# Side-chain substitutions in a minibinder for a phosphopantetheinyl transferase domain

The target is a 4'-phosphopantetheinyl transferase domain-containing protein from Eubacteriales.

Target sequence: MTGIDVADVNRIERLLKYNPTFLDSLFCAEEKEYLALRGNNPETIAEFLSLKEAALKALDAREKSDGYSLVEVRVLPNGRHGLVLKGEFRDKKVSASIFHTENNAVAVAETAEN

Starting binder sequence: MTVEEIKELAEKKAKEIAGPLGYPSFIALQVLDDIVVAAESGASEEELKELVKKKYERRPKNPIIKEFYEEVMQ

Predicted structure:
Amino acid sequence: MTGIDVADVNRIERLLKYNPTFLDSLFCAEEKEYLALRGNNPETIAEFLSLKEAALKALDAREKSDGYSLVEVRVLPNGRHGLVLKGEFRDKKVSASIFHTENNAVAVAETAEN
Amino acid sequence: MTVEEIKELAEKKAKEIAGPLGYPSFIALQVLDDIVVAAESGASEEELKELVKKKYERRPKNPIIKEFYEEVMQ
């Protein structure tokens, strides 16, 4: 199962100006701590968001109300992104890759079902 | 409501979201941002109201989008 998501960095910047508490809607404490260490910059937030969204799509969990709490992003020592799956997805395996355009973060996620 | 009033209402609603966790609040924030962007991009009053109606019709159970739609259409 494959999921893809595109997160617009400029939109993230606008959302931060409207209401930075949207980060509480999307990210756990550990993710928010990392984002805060990076100054809550819109590029890093877009990366995390696109990874979570792509993973949820690959898991066929789009629009699941608690889905953001079931997929958490980690930044590994080599700078790559990893995913931690929780709850009902705990035993699933999802790999993801991220790349950028000028104004977007783009994530592709794949399940290794079976 | 004029384009500027609709834009200002969308910005106000976006600022008022109380940070409830989950997908519906984030969706509503994006919808409100879409309205602001459309207004700033030169949408007419009629075009902007039609967009608000379309957003509501796609997600009629979202309480934030519903409230915004109702206030715009008064």
């Amino acid at each position: 199962m494959t999921g893809i998501d595109v997160a617009d960095v400029n939109r993230i910047e606008r959302l931060l100006k409207y209401n930075p508490t949207f980060l509480d809607s999307l990210f756990c404490a550990e993710e928010k701590e990392y984002l805060a260490l990076r100054g809550n910059n819109p590029e890093t937030i877009a990366e995390f968001l696109s990874l979570k969204e792509a993973a949820l799509k690959a898991l066929d969990a789009r629009e699941k109300s608690d889905g953001y709490s079931l997929v958490e992003v980690r930044v590994l020592p080599n700078g790559r992104h990893g995913l931690v799956l929780k709850g009902e997805f705990r035993d699933k395996k999802v790999s993801a890759s991220i790349f950028h355009t000028e104004n977007n973060a783009v994530a592709v996620a794949e399940t290794a079902e079976n | 409501m004029t384009v500027e009033e609709i834009k200002e209402l969308a910005e106000k609603k976006a600022k008022e979201i109380a940070g409830p966790l989950g997908y519906p609040s984030f969706i509503a924030l994006q919808v409100l941002d879409d309205i602001v962007v459309a207004a700033e991009s030169g949408a007419s009053e009629e075009e902007l109201k039609e967009l608000v109606k379309k957003k509501y019709e796609r997600r009629p159970k979202n309480p934030i989008i519903k409230e915004f739609y109702e206030e715009v259409m008064q």

All structures here are predicted, and every outcome reflects how a model rates the interface, with nothing measured experimentally.

## Step 1

G19->A, in the binder loop between helices 1 and 2, scores above the starting design. Glycine only grazes target T21 and S25, whereas alanine rests its methyl group against T21. This small addition of buried surface may account for the gain. The variant becomes the baseline.

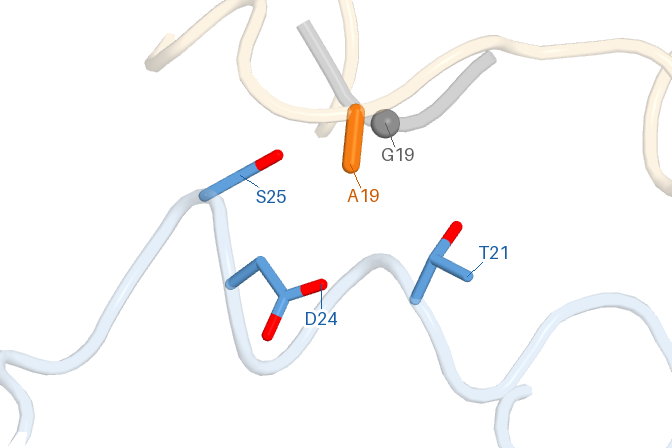
G19->A beside target T21, D24 and S25, with the old side chain in gray, the new one in orange and target residues in blue. Only one of the repeated predictions is pictured each time, with dashes for its possible hydrogen bonds; only those that persist from model to model count as bonds in the text.

## Step 2

E11->D, in helix 1, ranks far lower than the baseline and is discarded. Both acids make only marginal contact with target Y18. Elsewhere, binder D33 loses its hydrogen bond to Y18, while binder Y23 gains one to the backbone of target R62. These shifts do not readily explain so large a drop.

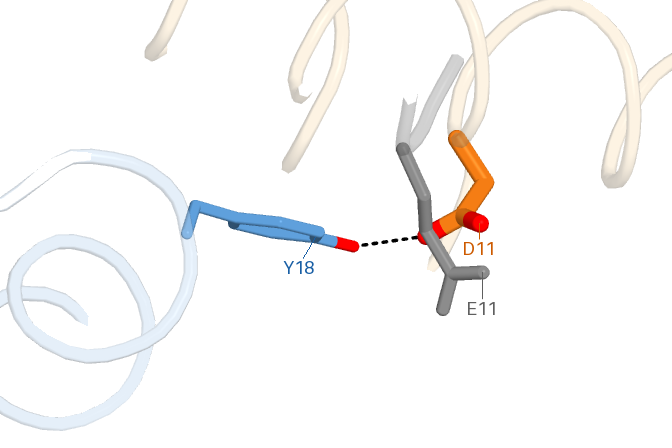
E11->D near target Y18.

## Step 3

E16->N/P20->S/Y23->K scores above the baseline and replaces it. In helix 2, tyrosine 23 lies against target E63 and Y68. Lysine keeps the Y68 contact and hydrogen-bonds to the backbone of target R62, a pairing suited to a long aliphatic chain with an amino tip. Positions 16 and 20 contribute little direct contact before or after, and binder A19 gains a backbone hydrogen bond to target S25. No single substitution can be credited.

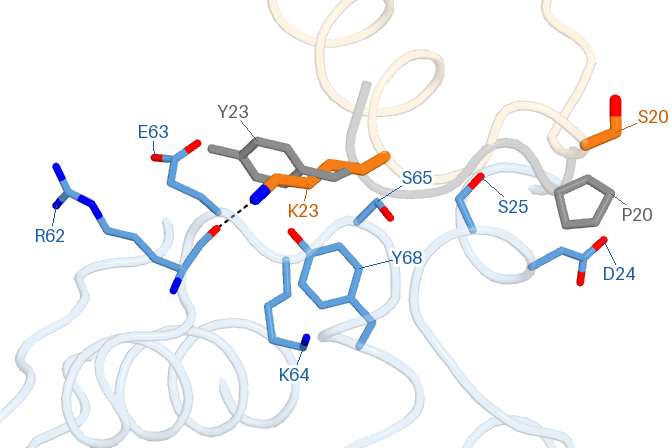
Y23->K and P20->S with target D24, S25, R62 and Y68.

## Step 4

With L29->T/D34->Y, both in helix 2, the design ranks far lower, and the model cannot place it confidently on the target. In the baseline, L29 nestles against target L15, Y18 and F22, and D34 forms a salt bridge with target R11. Threonine is smaller and more polar, and tyrosine lacks the charge, so either change could be responsible. Neither is kept.

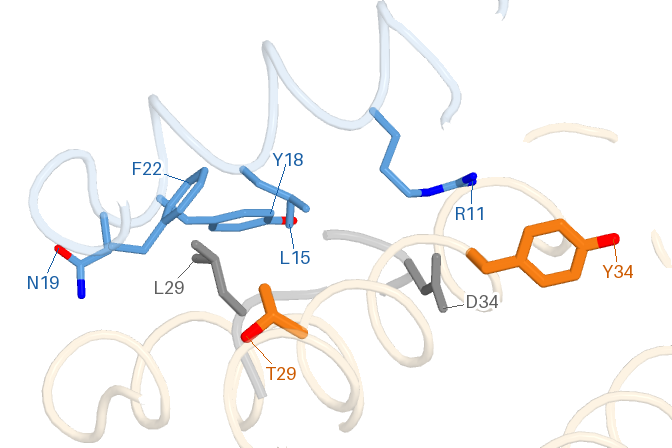
L29->T and D34->Y with target R11, L15, Y18 and F22.

## Step 5

G22->S/K23->A/D33->S scores far below the baseline and yields no reliable binding mode. Loop residue G22 only skims target S25, but the other two positions are well engaged. Alanine lacks the reach of K23 toward target R62 and Y68, and serine cannot reproduce the salt bridges from D33, in helix 2, to target R11 and R14. These losses are plausible causes, though they cannot be separated.

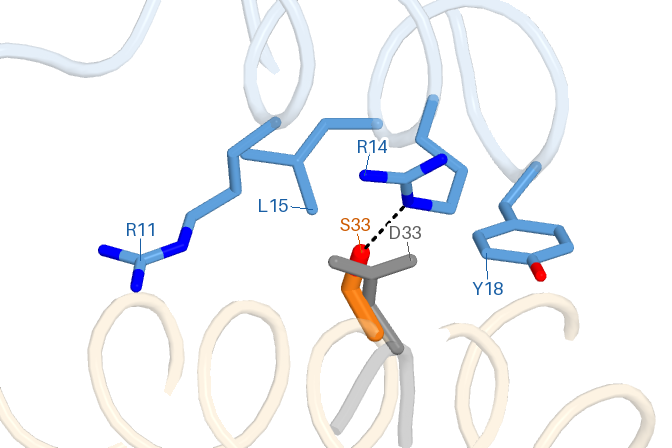
D33->S with target R11, R14, L15 and Y18.

## Step 6

The helix 2 substitution F26->A ranks far lower. Phenylalanine sits against a hydrophobic patch formed by target F22, L26 and L49, while alanine hardly reaches the surface. Binder K23 gains a salt bridge to target E53 and the loop contacts rearrange, but this apparently cannot make up for the missing ring.

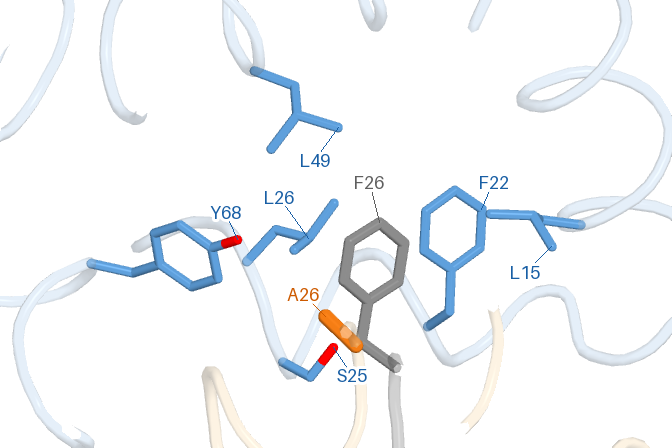
F26->A with target F22, L26, L49 and Y68.

## Step 7

F26->L also scores below the baseline, by less than alanine does. Leucine is hydrophobic, yet it only brushes target L15, F22, L26 and Y68 and loses L49. The series of phenylalanine, leucine and alanine suggests that this patch rewards size and shape as well as nonpolar character. F26 stays.

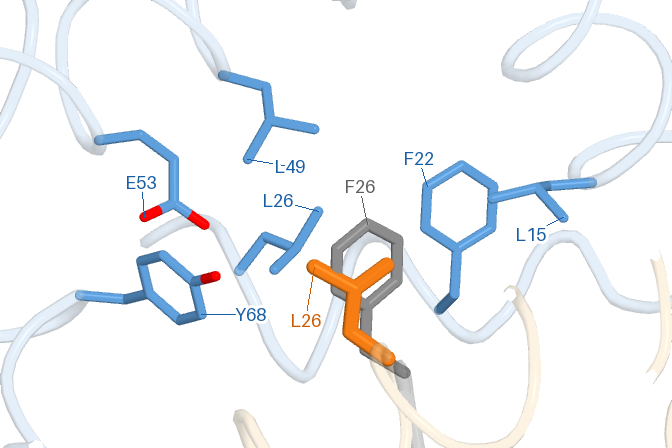
F26->L with target L15, F22, L26 and L49.

## Step 8

A14->P/K15->S/L29->V ranks far lower and is set aside. Positions 14 and 29 both lose their packing against target Y18, although valine still reaches target L15 and F22. Proline retains a backbone hydrogen bond to target N19, but those from binder residues 15 and 17 disappear. Proline may distort the end of helix 1, since it has no amide hydrogen, though its share of the damage is unknown.

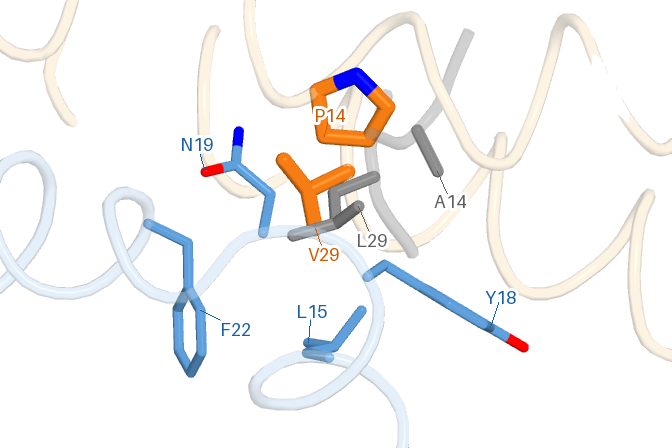
L29->V and A14->P with target L15, Y18, N19 and F22.

## Step 9

A19->G/V36->I ranks higher and is carried forward as the baseline. In helix 2, isoleucine packs against target Y18, which the smaller valine scarcely reaches. The restored glycine trades packing on target T21 for a backbone hydrogen bond to it and bonds to the main chain of target S25. New hydrogen bonds also join the binder I17 backbone to T21, and binder S25 to target S25.

Alanine was preferred in step 1, so either the best residue at 19 depends on its neighbours or I36 outweighs a cost of the reversion.

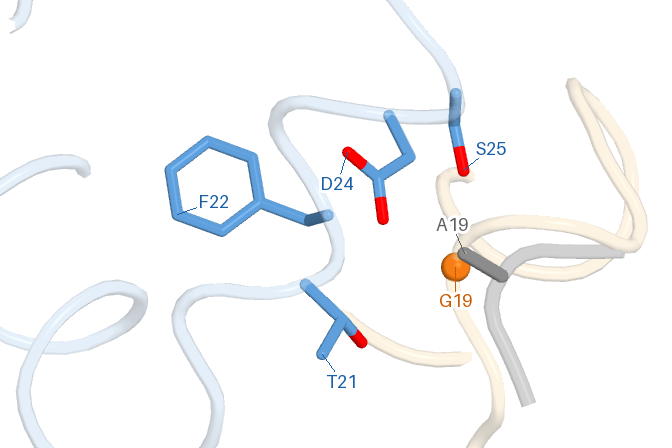
A19->G with target T21, F22, D24 and S25.

## Step 10

K15->T/F26->D scores far below the new baseline, with no dependable placement. K15 contacts target N19 through its backbone, which threonine could in principle still do. Aspartate, however, would bring a charge to the nonpolar patch of target F22, L26 and L49. Given steps 6 and 7, position 26 is the likelier cause.

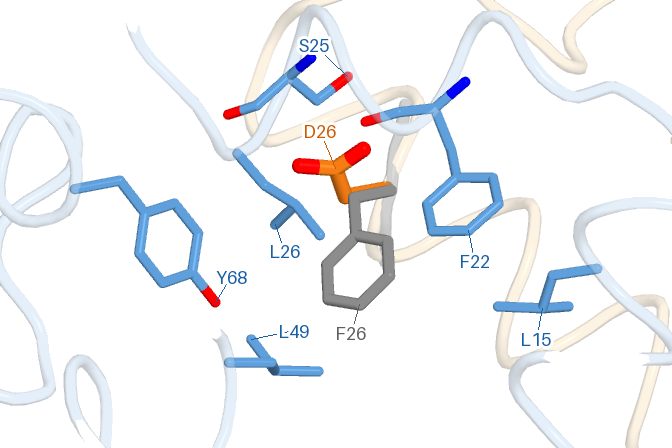
F26->D laid onto the earlier design's pose, with target F22, L26 and L49.

## Step 11

I36->L scores about level with the baseline. Both isomers pack against target Y18, suggesting that this site accepts an aliphatic side chain of that size regardless of where it branches. I36 is retained.

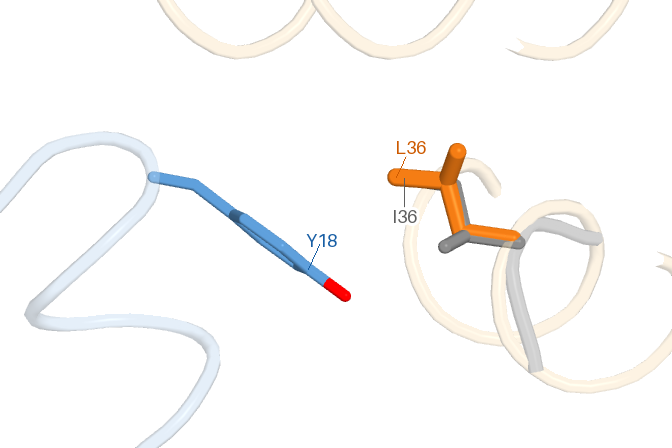
I36->L beside target Y18.

## Step 12

For K23->I/D33->Y the ranking is far lower, and the predicted arrangement is uncertain. Isoleucine has no side-chain donor for the backbone of target R62. Tyrosine puts a bulky neutral ring where aspartate pairs with target R11 and R14 and hydrogen-bonds to target Y18. As in step 5, both positions change together, leaving their separate importance unresolved.

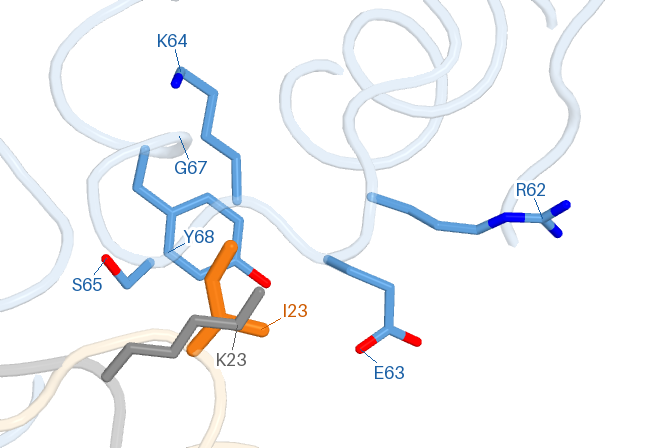
K23->I with target R62, E63, S65 and Y68.

## Step 13

V3->A/S20->P/S25->G ranks about the same, so the baseline stands. Position 3, in helix 1, makes no lasting target contact, and loop position 20 makes almost none. Glycine at 25, in helix 2, gives up the hydrogen bond to target S25, and the bond from binder I17 to target T21 also goes. Both bonds may be dispensable, or new packing of binder F26 against target L15 may compensate.

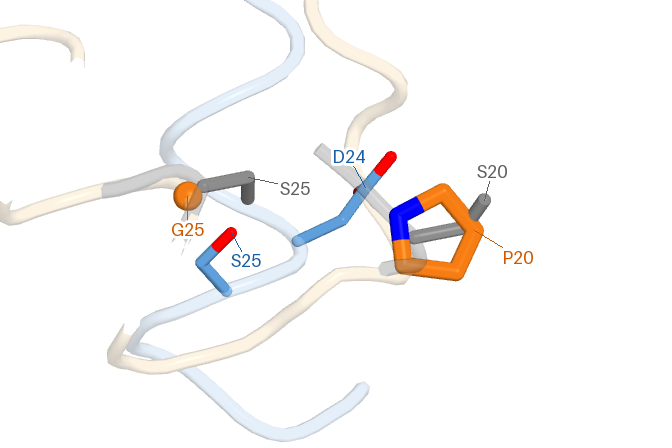
S25->G and S20->P near target D24 and S25.

## Step 14

I17->G, in the loop, scores below the baseline. Isoleucine hydrogen-bonds to target N19 and T21 through its backbone, yet glycine keeps neither bond, and binder G19 loses its bonds to target T21 and S25. The side chain probably helps hold the loop in shape. A residue can therefore matter even when only its main chain engages the target.

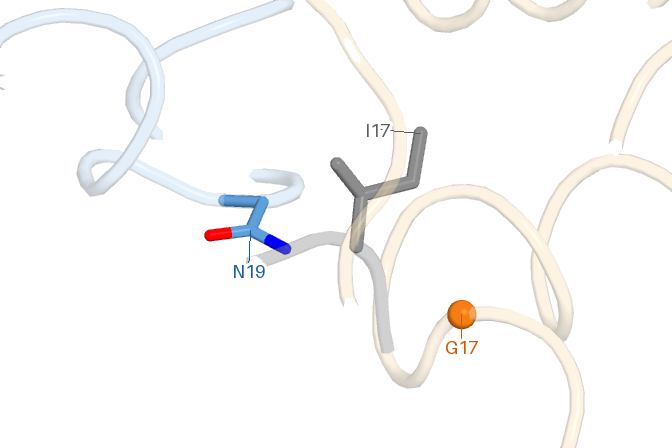
I17->G beside target N19.

## Step 15

A14->S/F26->Y/L29->I ranks far lower and is dropped. Tyrosine preserves the packing against target F22, L26 and L49, although its hydroxyl may be costly to bury. Serine adds a hydrogen bond to target N19, but positions 14 and 29 both lose target Y18, and the backbone bonds from binder K15 and I17 vanish. The resemblance to step 8 points toward the Y18 and N19 region without isolating a cause.

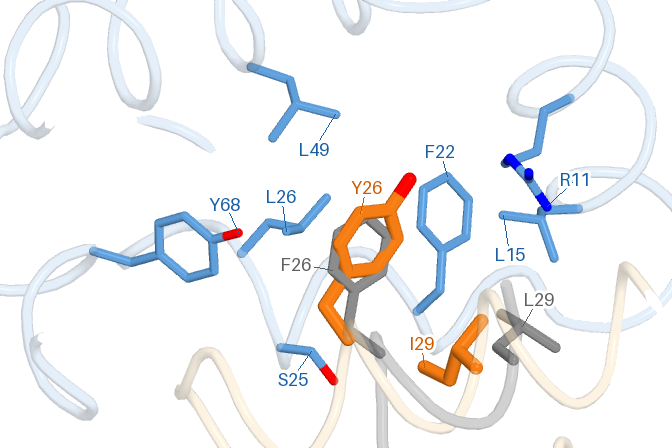
F26->Y and L29->I with target L15, F22, L26 and L49.

## Step 16

F26->L/Q30->G scores far below the baseline. Leucine packs against target L26 and Y68 but misses F22 and L49. Glycine keeps the backbone hydrogen bond to target R11 while losing glutamine's packing against it, and several loop hydrogen bonds disappear. Leucine alone was unfavorable in step 7, and a flexible glycine within helix 2 may add to the penalty.

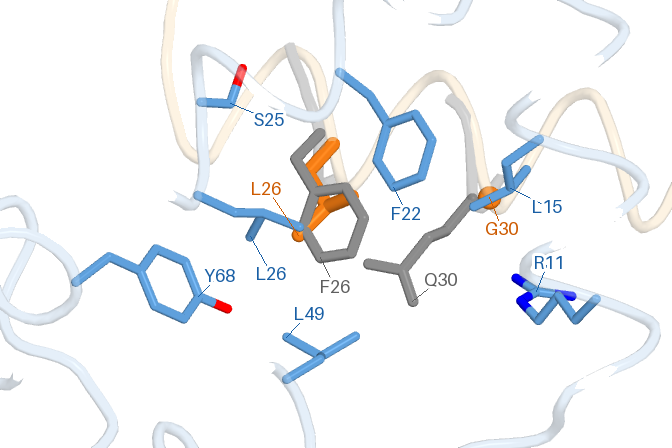
F26->L and Q30->G with target R11, F22, L26 and Y68.

## Step 17

K23->V ranks far lower. Valine still meets target Y68 but loses target S65 and the hydrogen bond to the backbone of target R62. Binder I17 and G19 also shed backbone bonds. This single substitution suggests that position 23 needs length and a polar tip, features that lysine shares with the original tyrosine.

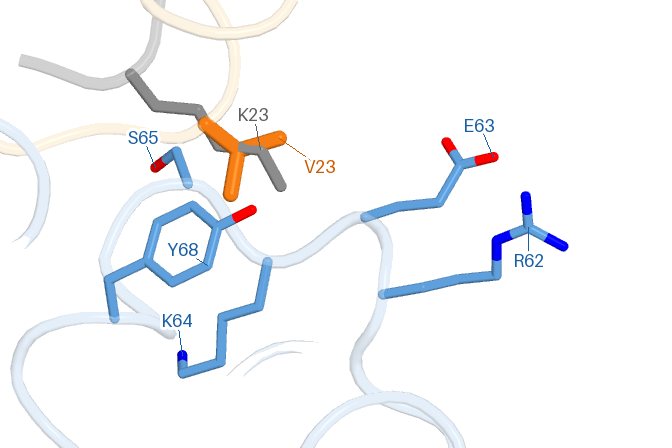
K23->V with target R62, S65 and Y68.

## Step 18

N16->E/D33->N/S41->E scores far below the baseline and gives no trustworthy complex. N16 only grazes target N19, and S41, in helix 2, has no consistent target contact. Asparagine resembles aspartate in shape but cannot form salt bridges with target R11 and R14. Loss of that charge is the likeliest explanation, although the two added glutamates could contribute.

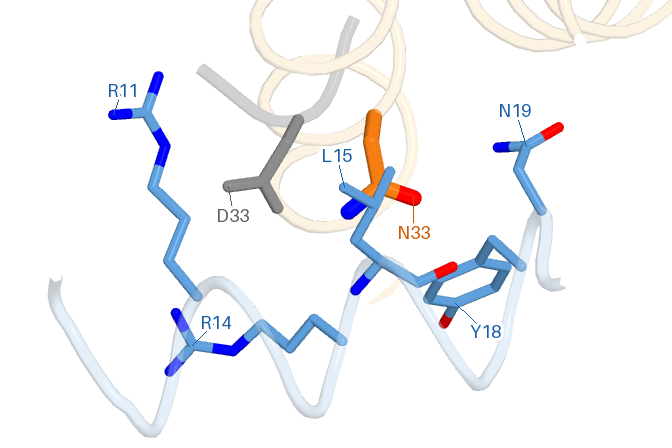
D33->N with target R11, R14, L15 and Y18.

## What the target wants from a binder

The best design is that of step 9, which scores far above the start and has a confidently predicted interface. It carries E16->N/P20->S/Y23->K/V36->I, with position 19 back to glycine.

Final binder sequence: MTVEEIKELAEKKAKNIAGSLGKPSFIALQVLDDIIVAAESGASEEELKELVKKKYERRPKNPIIKEFYEEVMQ

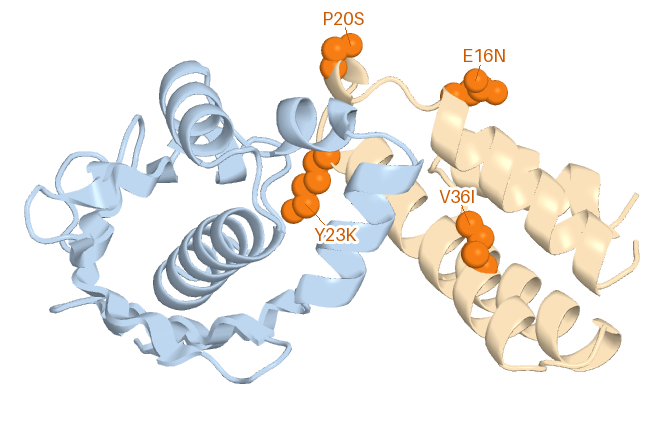
The final complex, with the target in pale blue, the binder in pale orange and side chains that differ from the start as orange spheres.

The predictions favor a hydrophobic centre on helix 2. Phenylalanine at binder position 26 covers target F22, L26 and L49, leucine at 29 meets target L15, Y18 and F22, and isoleucine or leucine at 36 packs against Y18.

Polar contacts flank this centre. On one side, binder D33 pairs with target R11 and R14, supported by Q30 and D34 at R11 and by V37 at R14. On the other, binder K23 spans target Y68 and the R62 backbone. Binder A14, K15, I17, G19 and G22 present backbone groups to target N19, T21 and S25, so loop shape appears important.

The single substitutions argue against smaller side chains at 26, valine at 23, glycine at 17 and aspartate at 11. Replacing A14, L29 or D33 also accompanies large predicted losses, though always alongside other changes. Positions 3, 20 and 25 appear more tolerant.